Antibody edits at a loop and helix surface of a DUF1398 family protein

The antibody Fv described here covered an extended loop, a neighbouring helix and the short loop leading into that helix on a DUF1398 family protein from Bacillaceae. This surface mixed hydrophobic side chains with polar and acidic ones. All structures and binding outcomes below came from computational prediction, and none was measured.

Target sequence: MLDELSQRGINEYEIEVATGQATYKGVYKEFKTDSQVNLVVSDNFNRKKVLAAIANISLPFLAFLQEIAEAGIVSYRVLIQEKKVLYLGARGEEIEEQLKI

Starting antibody: VH: DVQLQESGPSLVKPSQTLSLTCSVTGDSITRNYWSWIRKFPGNRLEYMGFVRSSGRAEYNPSLKSRISITRDTSKNQYYLDLNSVTTEDTATYYCANRPLDYWGQGTLVTVSA VL: DIVLTQSPATLSVTPGNSVSLSCRASQSLSDLLHWYQQKSHESPRLLIKYASFRMSGIPSRFSGSGSGTDFTLSINSVETEDFGMYFCQQGIKQLYTFGGGTKLEIK

Structure prediction before any mutation:
Amino acid sequence: MLDELSQRGINEYEIEVATGQATYKGVYKEFKTDSQVNLVVSDNFNRKKVLAAIANISLPFLAFLQEIAEAGIVSYRVLIQEKKVLYLGARGEEIEEQLKI
Amino acid sequence: DVQLQESGPSLVKPSQTLSLTCSVTGDSITRNYWSWIRKFPGNRLEYMGFVRSSGRAEYNPSLKSRISITRDTSKNQYYLDLNSVTTEDTATYYCANRPLDYWGQGTLVTVSA
Amino acid sequence: DIVLTQSPATLSVTPGNSVSLSCRASQSLSDLLHWYQQKSHESPRLLIKYASFRMSGIPSRFSGSGSGTDFTLSINSVETEDFGMYFCQQGIKQLYTFGGGTKLEIK
Repeated sequence: MLDELSQRGINEYEIEVATGQATYKGVYKEFKTDSQVNLVVSDNFNRKKVLAAIANISLPFLAFLQEIAEAGIVSYRVLIQEKKVLYLGARGEEIEEQLKI
Repeated sequence: DVQLQESGPSLVKPSQTLSLTCSVTGDSITRNYWSWIRKFPGNRLEYMGFVRSSGRAEYNPSLKSRISITRDTSKNQYYLDLNSVTTEDTATYYCANRPLDYWGQGTLVTVSA
Repeated sequence: DIVLTQSPATLSVTPGNSVSLSCRASQSLSDLLHWYQQKSHESPRLLIKYASFRMSGIPSRFSGSGSGTDFTLSINSVETEDFGMYFCQQGIKQLYTFGGGTKLEIK
């Protein structure tokens, strides 16, 4: 998926955790997907729970969003060239994941 | 381990307010969101609502004019108030966290004249 | 409102046999469907989260499947301790709803 996005000129995308809405950004264009859900995002940041959700590679996308919503993540950004994911909490908490592929 | 315990009257008269307390041990109530659920005779479950860490609550629309969920962080307790009860409010009432992975043992409340 | 229809309402089984319990949703839940067990005189216990994710401490004879609108809880080789009520619950909305339940009882 990341290779396909890069070939289309997309260099990052951001997921709003409450809705599952994605915003794709490239040099010349930006577009958003529709909202998929209306999840409750906790205002209590829980670093251990975020890391556990990341480690559970079997979670489907909306289940993953629910797990990190319960852990206080409001959004995350995928930086395609850097192969990184930045998870953001409501009070400026951050978790960085380095993608292996 | 998080434990929840409901307390309050087991009998309430029609038109009165049903008031229940949930006492939480093993964690601070400010670290979670907290729910009330009830089970009617015949085993039907109804999610009544929840209160956020901030103290703001969300209510089932069918109960919105009658329900209040509040908390007291100094006592590590949260509360259910259900106004103007009828016999149809007879149920076992549970407190639970949100997303419902820890439940109290339940308390039967009978509404009867 | 999301309606969850559980079937059958009652399921009689001899211990050692296997059963499947159905939960059908009035609209797509994706994978945000959870299963609870409630034995007599106990509170509900979360068995399976996200349709198929078994909670820690839950025996491997319990499994869940499905996505979208049709979901199944399976119990392989039912044990006497498994008798009781089983509920599905949608987790896609802020305010949850439950199915009407399936009673699992000894045949």

Numbering is sequential along each chain, and residues without a heavy-chain or light-chain label belong to the target. At the start, the heavy chain lay mainly along the loop from Val40 to Asn44. The light chain reached Val37 and Val40 and covered the region from Leu59 to Glu70, where light-chain Lys49 formed salt bridges with Glu67 and Glu70.

The first variant combined heavy-chain Asn32Asp in CDR-H1 with light-chain Gln94Arg in CDR-L3. Predicted binding was much stronger than for the starting design, and both edits were kept. Light-chain Gln94 had rested against Val40. The arginine kept that contact, added Asn38 and hydrogen-bonded to the Leu39 backbone, suggesting that a long hydrogen-bond donor suited this loop. Heavy-chain position 32 only grazed Asn44 before and after, though it may also have contributed.

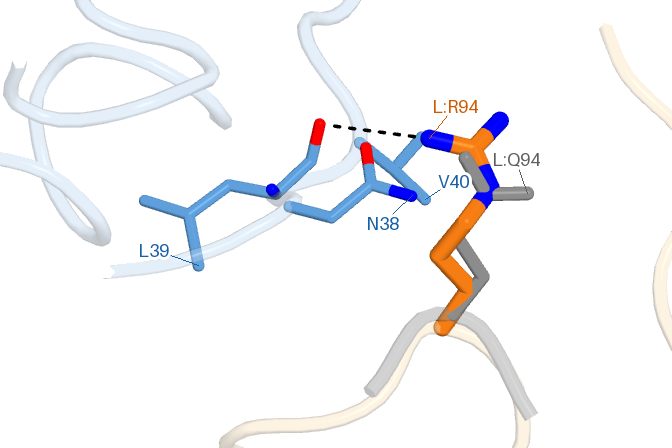
Light-chain Gln94Arg beside target Asn38, Leu39 and Val40, with the old side chain in gray, the new one in orange and target residues in blue. Each close-up shows one of several predicted models, with close polar atoms joined by dashes; the discussion ignores those that don't recur across predictions.

Next came heavy-chain Tyr33Ser in CDR-H1 with light-chain Tyr50Leu and Phe53Trp in CDR-L2. The modelled interaction got much weaker than in the best design so far, and the edits were dropped. Heavy-chain Tyr33 had contacted Val40, Ser42 and Asp43. Light-chain Tyr50 had covered Leu59, Ala63, Gln66 and Glu67, hydrogen-bonding to the glutamate, while light-chain Phe53 lay over Ser58 to Pro60. The variant could not be placed reliably, so the loss of two tyrosine rings was only a possible cause.

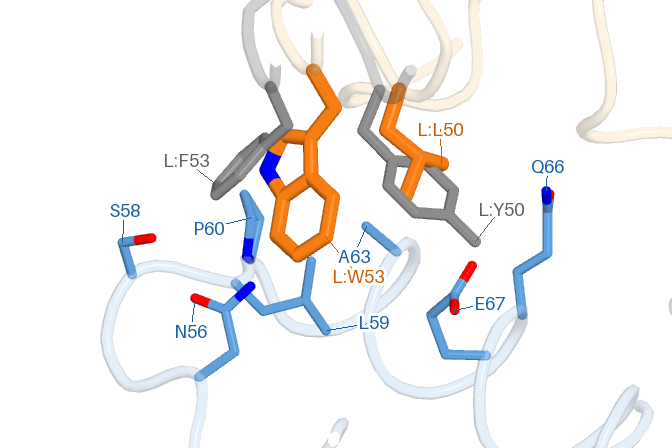
Light-chain Tyr50Leu and Phe53Trp near target Leu59, Pro60, Ala63 and Glu67.

Heavy-chain Tyr33Lys was then paired with heavy-chain Arg98Phe in CDR-H3. This strengthened predicted binding, and both were carried forward. The lysine stayed against Val40, bonded to the Val41 backbone and replaced the tyrosine's hydrogen bonds to Asp43 with a salt bridge. The phenylalanine touched Ser42 and Glu70 as well as Val40, the arginine's sole partner. Heavy-chain Asp32 gained a hydrogen bond to Ser42, although it also came near the like-charged Asp43. Charge pairing, broader packing or both may have helped.

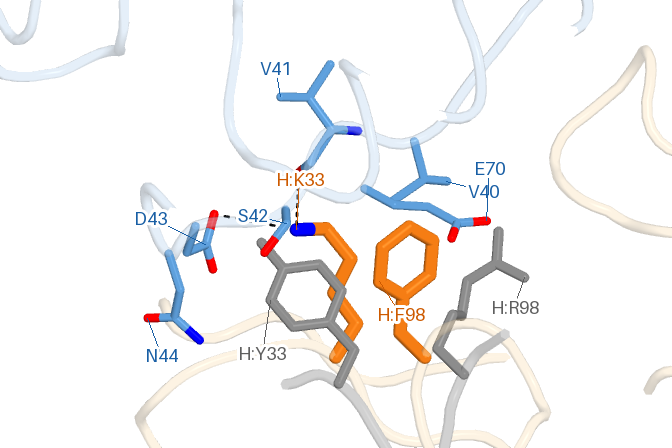
Heavy-chain Tyr33Lys and Arg98Phe with target Val40, Ser42, Asp43 and Glu70.

With light-chain Ser30Asp and Asp31Val in CDR-L1, the modelled interaction got stronger, and this became the best design so far. The new aspartate settled against Leu62, which the serine had only brushed. The valine kept the old aspartate's contact with Pro60, plausibly giving that nonpolar ring a more suitable neighbour. Light-chain Leu32 lost its contact with Ala63.

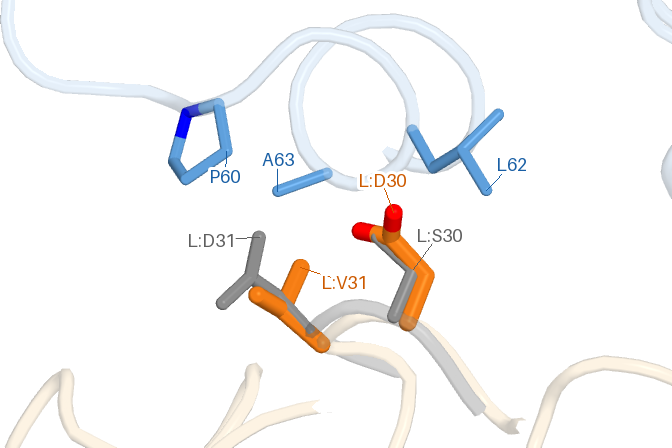
Light-chain Ser30Asp and Asp31Val with target Pro60, Leu62 and Ala63.

Heavy-chain Arg31Asn in CDR-H1 and light-chain Tyr50Asn together weakened predicted binding and were not kept. Heavy-chain position 31 lost its backbone hydrogen bond to Asn44. Light-chain Asn50 touched Ala63 and bonded to Gln66 but no longer reached Leu59 or Glu67. Light-chain Leu32 and His34 picked up contacts with Gln66, apparently too little to offset these losses.

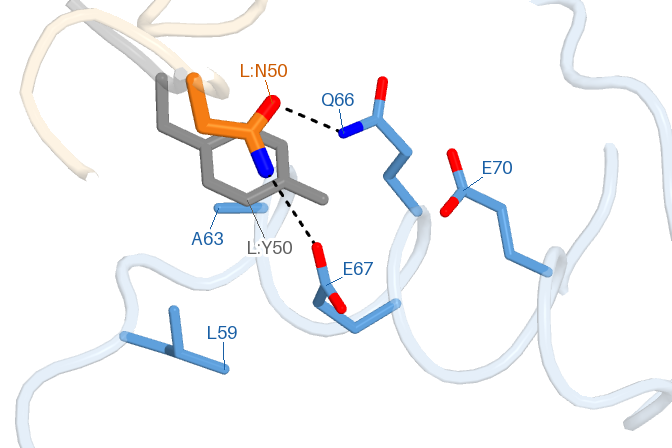
Light-chain Tyr50Asn with target Leu59, Ala63, Gln66 and Glu67.

Another variant carried heavy-chain Ser53Tyr in CDR-H2, heavy-chain Phe98Tyr, and light-chain Gly91Pro in CDR-L3. Its predicted binding was much weaker, so it was set aside. Heavy-chain Tyr53 bonded to target Arg91 but gave up the serine's hydrogen bonds to Asp43. Heavy-chain Tyr98 retained only Val40, and heavy-chain Asp32 lost its bonds to Ser42 and Asp43. Light-chain Pro91 met Gln66, whereas the glycine had skimmed Leu39. The thinner hydrogen bonding along the loop was a plausible cause, as was backbone strain from the proline.

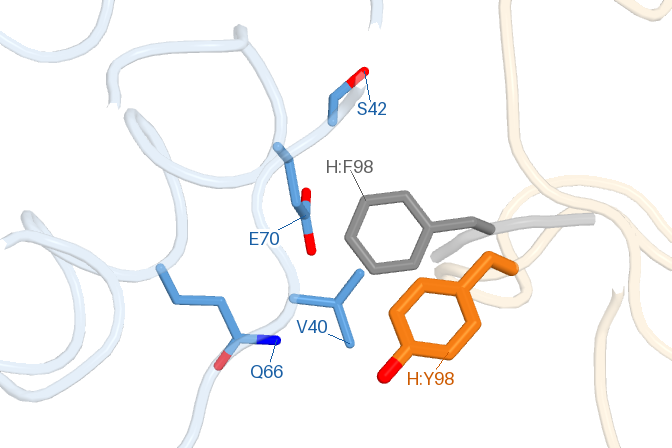
Heavy-chain Phe98Tyr with target Val40, Ser42, Gln66 and Glu70.

Light-chain Asp30His and Gly91Trp made the modelled interaction weaker, and neither was retained. The histidine lay against Leu62 as the aspartate had, and the tryptophan reached Gln66. Heavy-chain Asp32 and Lys33 gained loop contacts, while light-chain Arg94 lost a hydrogen bond to Asn38. A bulky ring in place of glycine may have disturbed CDR-L3, but the contacts gave no clear explanation.

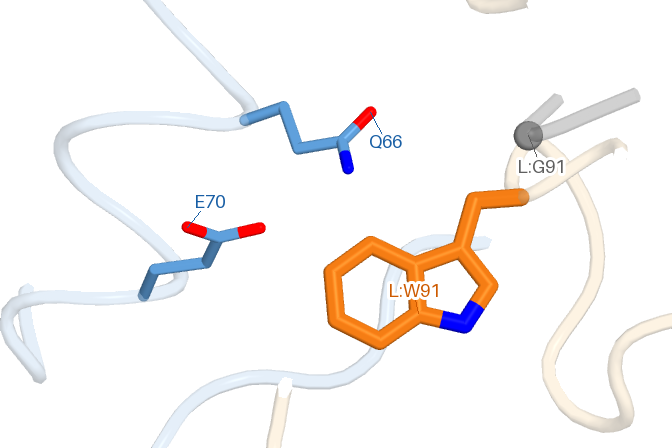
Light-chain Gly91Trp with target Gln66 and Glu70.

When heavy-chain Asp32Tyr was combined with light-chain Arg94Leu, predicted binding became much weaker and the pair was discarded. The aspartate had hydrogen-bonded to Ser42 and the Asp43 backbone, and the arginine had bonded to Asn38 while lying against it and Val40. No dependable arrangement of the new complex emerged. Leucine's inability to form side-chain hydrogen bonds and tyrosine's bulk were both possible reasons.

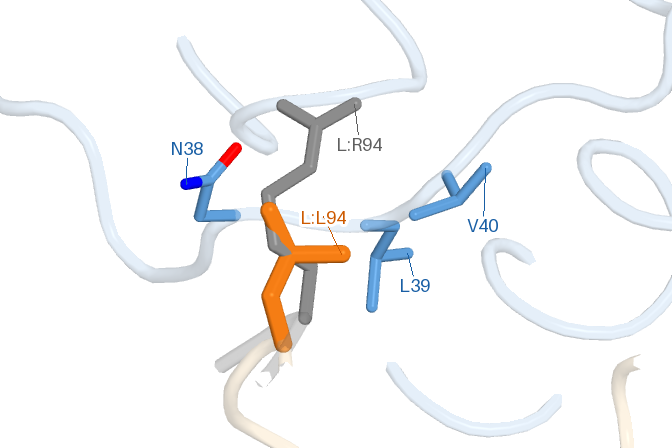
Light-chain Arg94Leu with target Asn38, Leu39 and Val40.

Light-chain Val31Tyr, Leu32Met and Tyr50Leu followed. The modelled interaction got much weaker, leaving the best design so far unchanged. Light-chain Val31 and Leu32 had covered Pro60 and Leu62 respectively, and light-chain Tyr50 had spanned Leu59 to Glu67. The variant's position was too uncertain to read new contacts, but leucine could not have supplied the tyrosine's hydroxyl for bonding to Glu67.

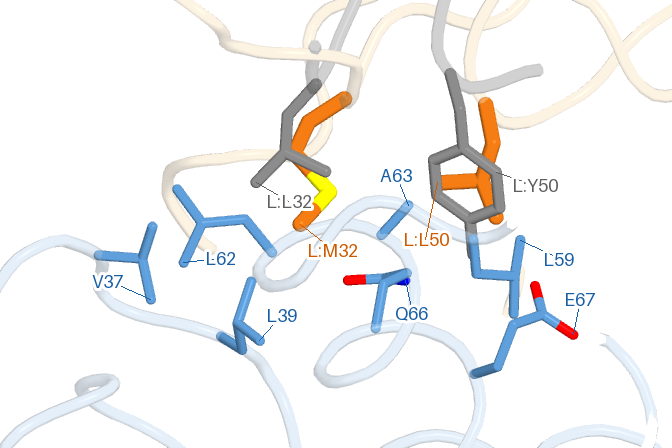
Light-chain Tyr50Leu and Leu32Met with target Leu59, Leu62, Ala63, Gln66 and Glu67.

Heavy-chain Phe98Arg and light-chain Arg94Gln restored two starting residues, alongside light-chain Ile92Phe in CDR-L3. Predicted binding was much weaker, and all three were dropped. Heavy-chain Arg98 kept Val40 but lost Ser42 and Glu70, and heavy-chain Asp32 lost contacts with Ser42 and Asp43. Light-chain Phe92 still touched Val37, and light-chain Gln94 still met Asn38 and Val40, yet both positions lost their backbone-to-backbone bonds with Asn38. That main-chain pairing may have mattered even where side-chain contacts survived.

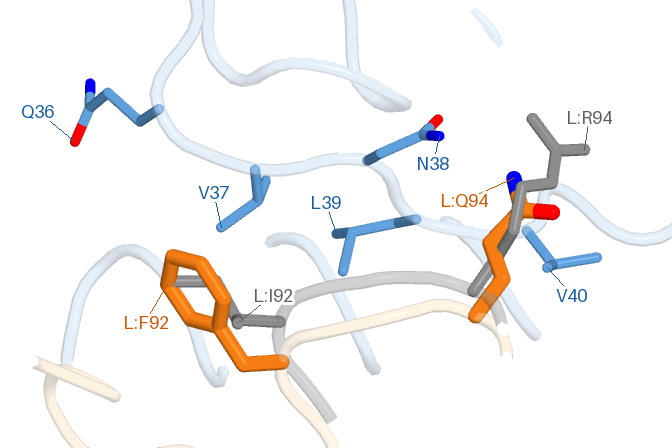
Light-chain Arg94Gln and Ile92Phe with target Val37, Asn38 and Val40.

A variant with heavy-chain Asp32Asn and light-chain Leu32Trp and Arg94Tyr gave a much weaker modelled interaction and was not taken further. The replaced residues had engaged separate areas: the aspartate at Ser42 and Asp43, the leucine at Leu62, and the arginine at Asn38 and Val40. Two large rings might have crowded the interface, but without a trustworthy model of the complex this remained a guess.

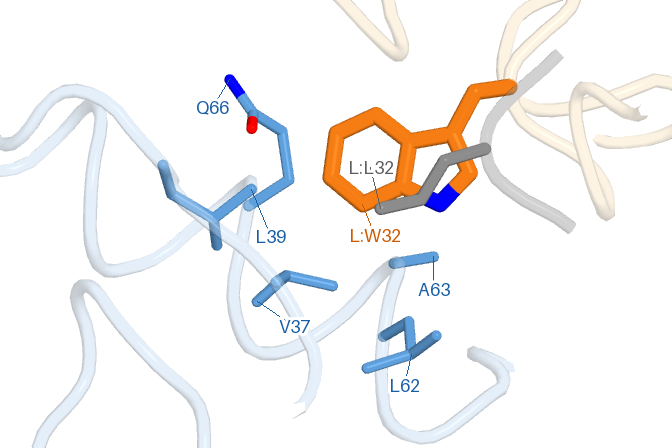
Light-chain Leu32Trp with target Val37, Leu39, Leu62, Ala63 and Gln66.

Heavy-chain Arg52Asn in CDR-H2 and light-chain Ser52Thr in CDR-L2 left predicted binding about the same, and were not adopted. Neither original residue had a persistent target contact in this design. The asparagine only grazed Asp43 and the threonine made no lasting contact, consistent with a neutral result. Elsewhere, heavy-chain Asp32 and Lys33 gained loop contacts and light-chain Arg94 lost a bond to Asn38.

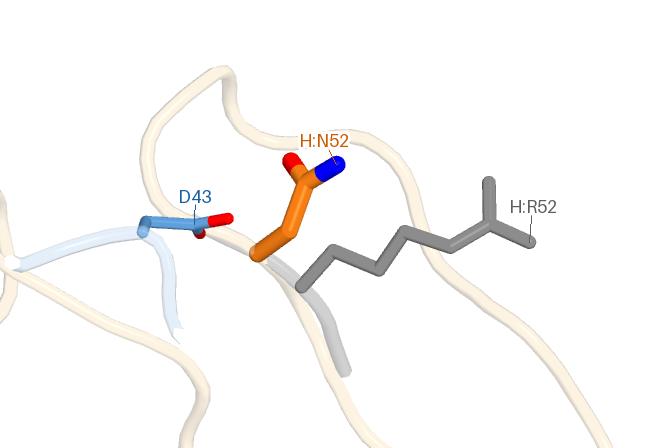
Heavy-chain Arg52Asn with target Asp43.

Heavy-chain Arg31Asn and Ser53Gln were then tried with light-chain Gly91Ser. The modelled interaction got stronger, and all three were kept. Heavy-chain Ser53 had engaged only Asp43, whereas the longer glutamine bonded to Ser42 and the Asp43 backbone and lay against Asp43 and Asn44. Light-chain Ser91 added a hydrogen bond to Gln66 with little extra bulk. The backbone bond to Asn44 passed from heavy-chain position 31 to heavy-chain Thr30. Heavy-chain Asp32 lost its loop hydrogen bonds, while heavy-chain Arg52 now engaged Val41 and Asp43. This rearranged polar network probably helped, though no single edit could be credited.

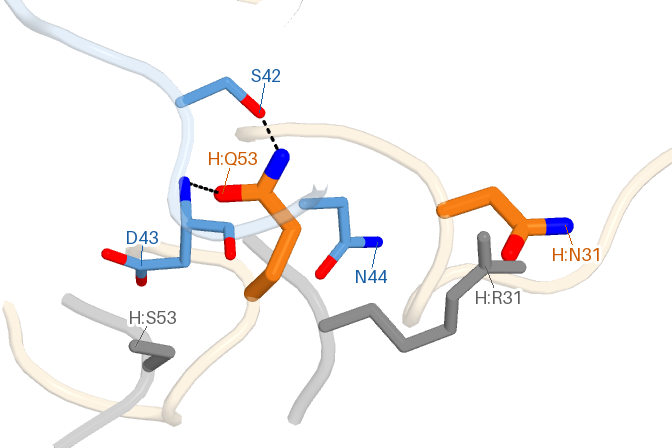
Heavy-chain Ser53Gln and Arg31Asn with target Ser42, Asp43 and Asn44.

Heavy-chain Arg52Trp with light-chain Tyr50Gly made predicted binding much weaker than in the best design so far, and both were rejected. The arginine had formed a salt bridge with Asp43 and a hydrogen bond to the Val41 backbone. The prediction did not settle on a placement, but the edits removed that positive charge and the entire side chain covering Leu59, Ala63, Gln66 and Glu67. Either loss could have been costly.

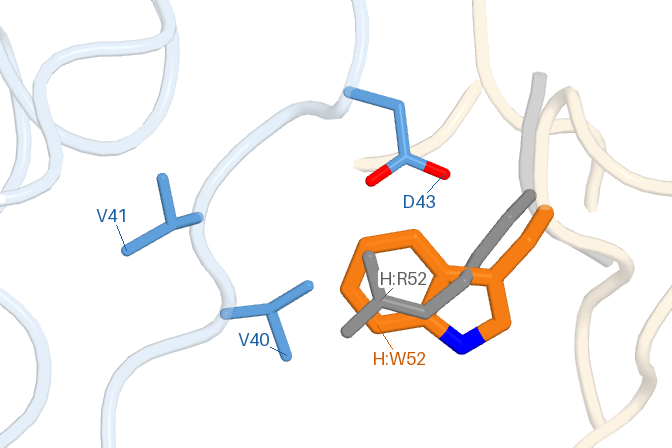
Heavy-chain Arg52Trp with target Val40, Val41 and Asp43.

For heavy-chain Arg52Ser and Ser54Tyr, both in CDR-H2, plus light-chain Arg94Ser, the modelled interaction was much weaker and nothing was carried forward. Heavy-chain Ser52 hardly reached Asp43, heavy-chain Tyr54 lost the serine's hydrogen bonds to it, and heavy-chain Gln53 lost its bonds too. Light-chain Ser94 still bonded to Asn38 but gave up the Leu39 bond and the packing against Asn38 and Val40. New contacts from heavy-chain Asn31 and Lys33 apparently could not make up for losses along the loop.

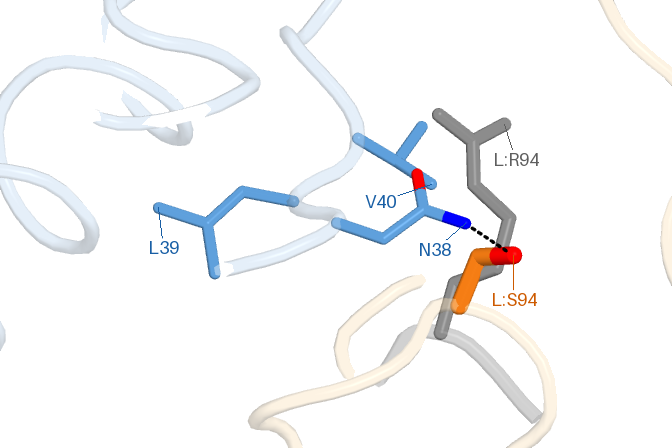
Light-chain Arg94Ser with target Asn38, Leu39 and Val40.

Heavy-chain Arg52Tyr was tested with light-chain Tyr50Thr. Predicted binding was weaker, and the pair was dropped. The new tyrosine lay against Val40 and Asp43 without the arginine's salt bridge or hydrogen bond, although heavy-chain Arg56 took over the pairing with Asp43. The threonine only skimmed Ala63 and Gln66, and light-chain Phe53 lost Ser58 and Leu59. Reduced coverage around the helix probably contributed, perhaps softened by the replacement salt bridge.

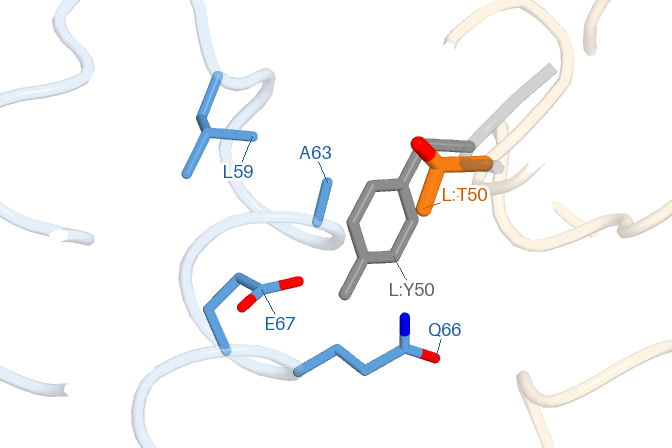
Light-chain Tyr50Thr with target Leu59, Ala63, Gln66 and Glu67.

The best design overall carried heavy-chain Arg31Asn, Asn32Asp, Tyr33Lys, Ser53Gln and Arg98Phe, with light-chain Ser30Asp, Asp31Val, Gly91Ser and Gln94Arg. Its predicted binding was much stronger than that of the starting antibody, and its interface was modelled with confidence.

Final antibody: VH: DVQLQESGPSLVKPSQTLSLTCSVTGDSITNDKWSWIRKFPGNRLEYMGFVRQSGRAEYNPSLKSRISITRDTSKNQYYLDLNSVTTEDTATYYCANFPLDYWGQGTLVTVSA VL: DIVLTQSPATLSVTPGNSVSLSCRASQSLDVLLHWYQQKSHESPRLLIKYASFRMSGIPSRFSGSGSGTDFTLSINSVETEDFGMYFCQQSIKRLYTFGGGTKLEIK

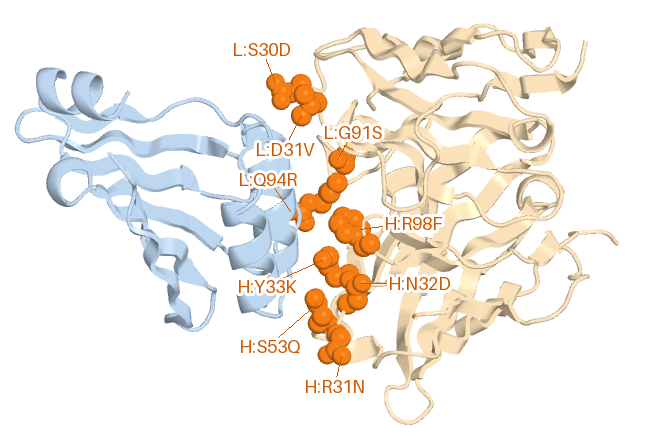
The whole final complex, with the target in pale blue, the antibody in pale orange and side chains that differ from the start as orange spheres.

Because every variant combined edits, the preferences at single positions remained inferences. Along Val37 to Val40, the predictions favored a long hydrogen-bond donor, light-chain Arg94, with backbone pairing to Asn38 from both it and light-chain Ile92. Heavy-chain Lys33, Phe50 and Phe98 completed the packing around Val40. At Ser42 to Asn44, they favored positive charge and polar side chains, supplied by heavy-chain Arg52, Gln53 and Ser54, although that arginine had seemed dispensable before it engaged Asp43.

Around the helix, the predictions favored an aromatic ring with a hydroxyl at light-chain position 50, nonpolar light-chain Val31, Leu32 and Phe53 near Pro60 and Leu62, and a small polar light-chain Ser91 facing Gln66. Light-chain Lys49 paired with Glu67 and Glu70 but was never varied. The changes to avoid, as far as these predictions went, were smaller side chains at light-chain position 50, any tested replacement of light-chain Arg94, methionine or tryptophan at light-chain position 32, proline or tryptophan at light-chain position 91, and aromatic rings at heavy-chain positions 52 to 54.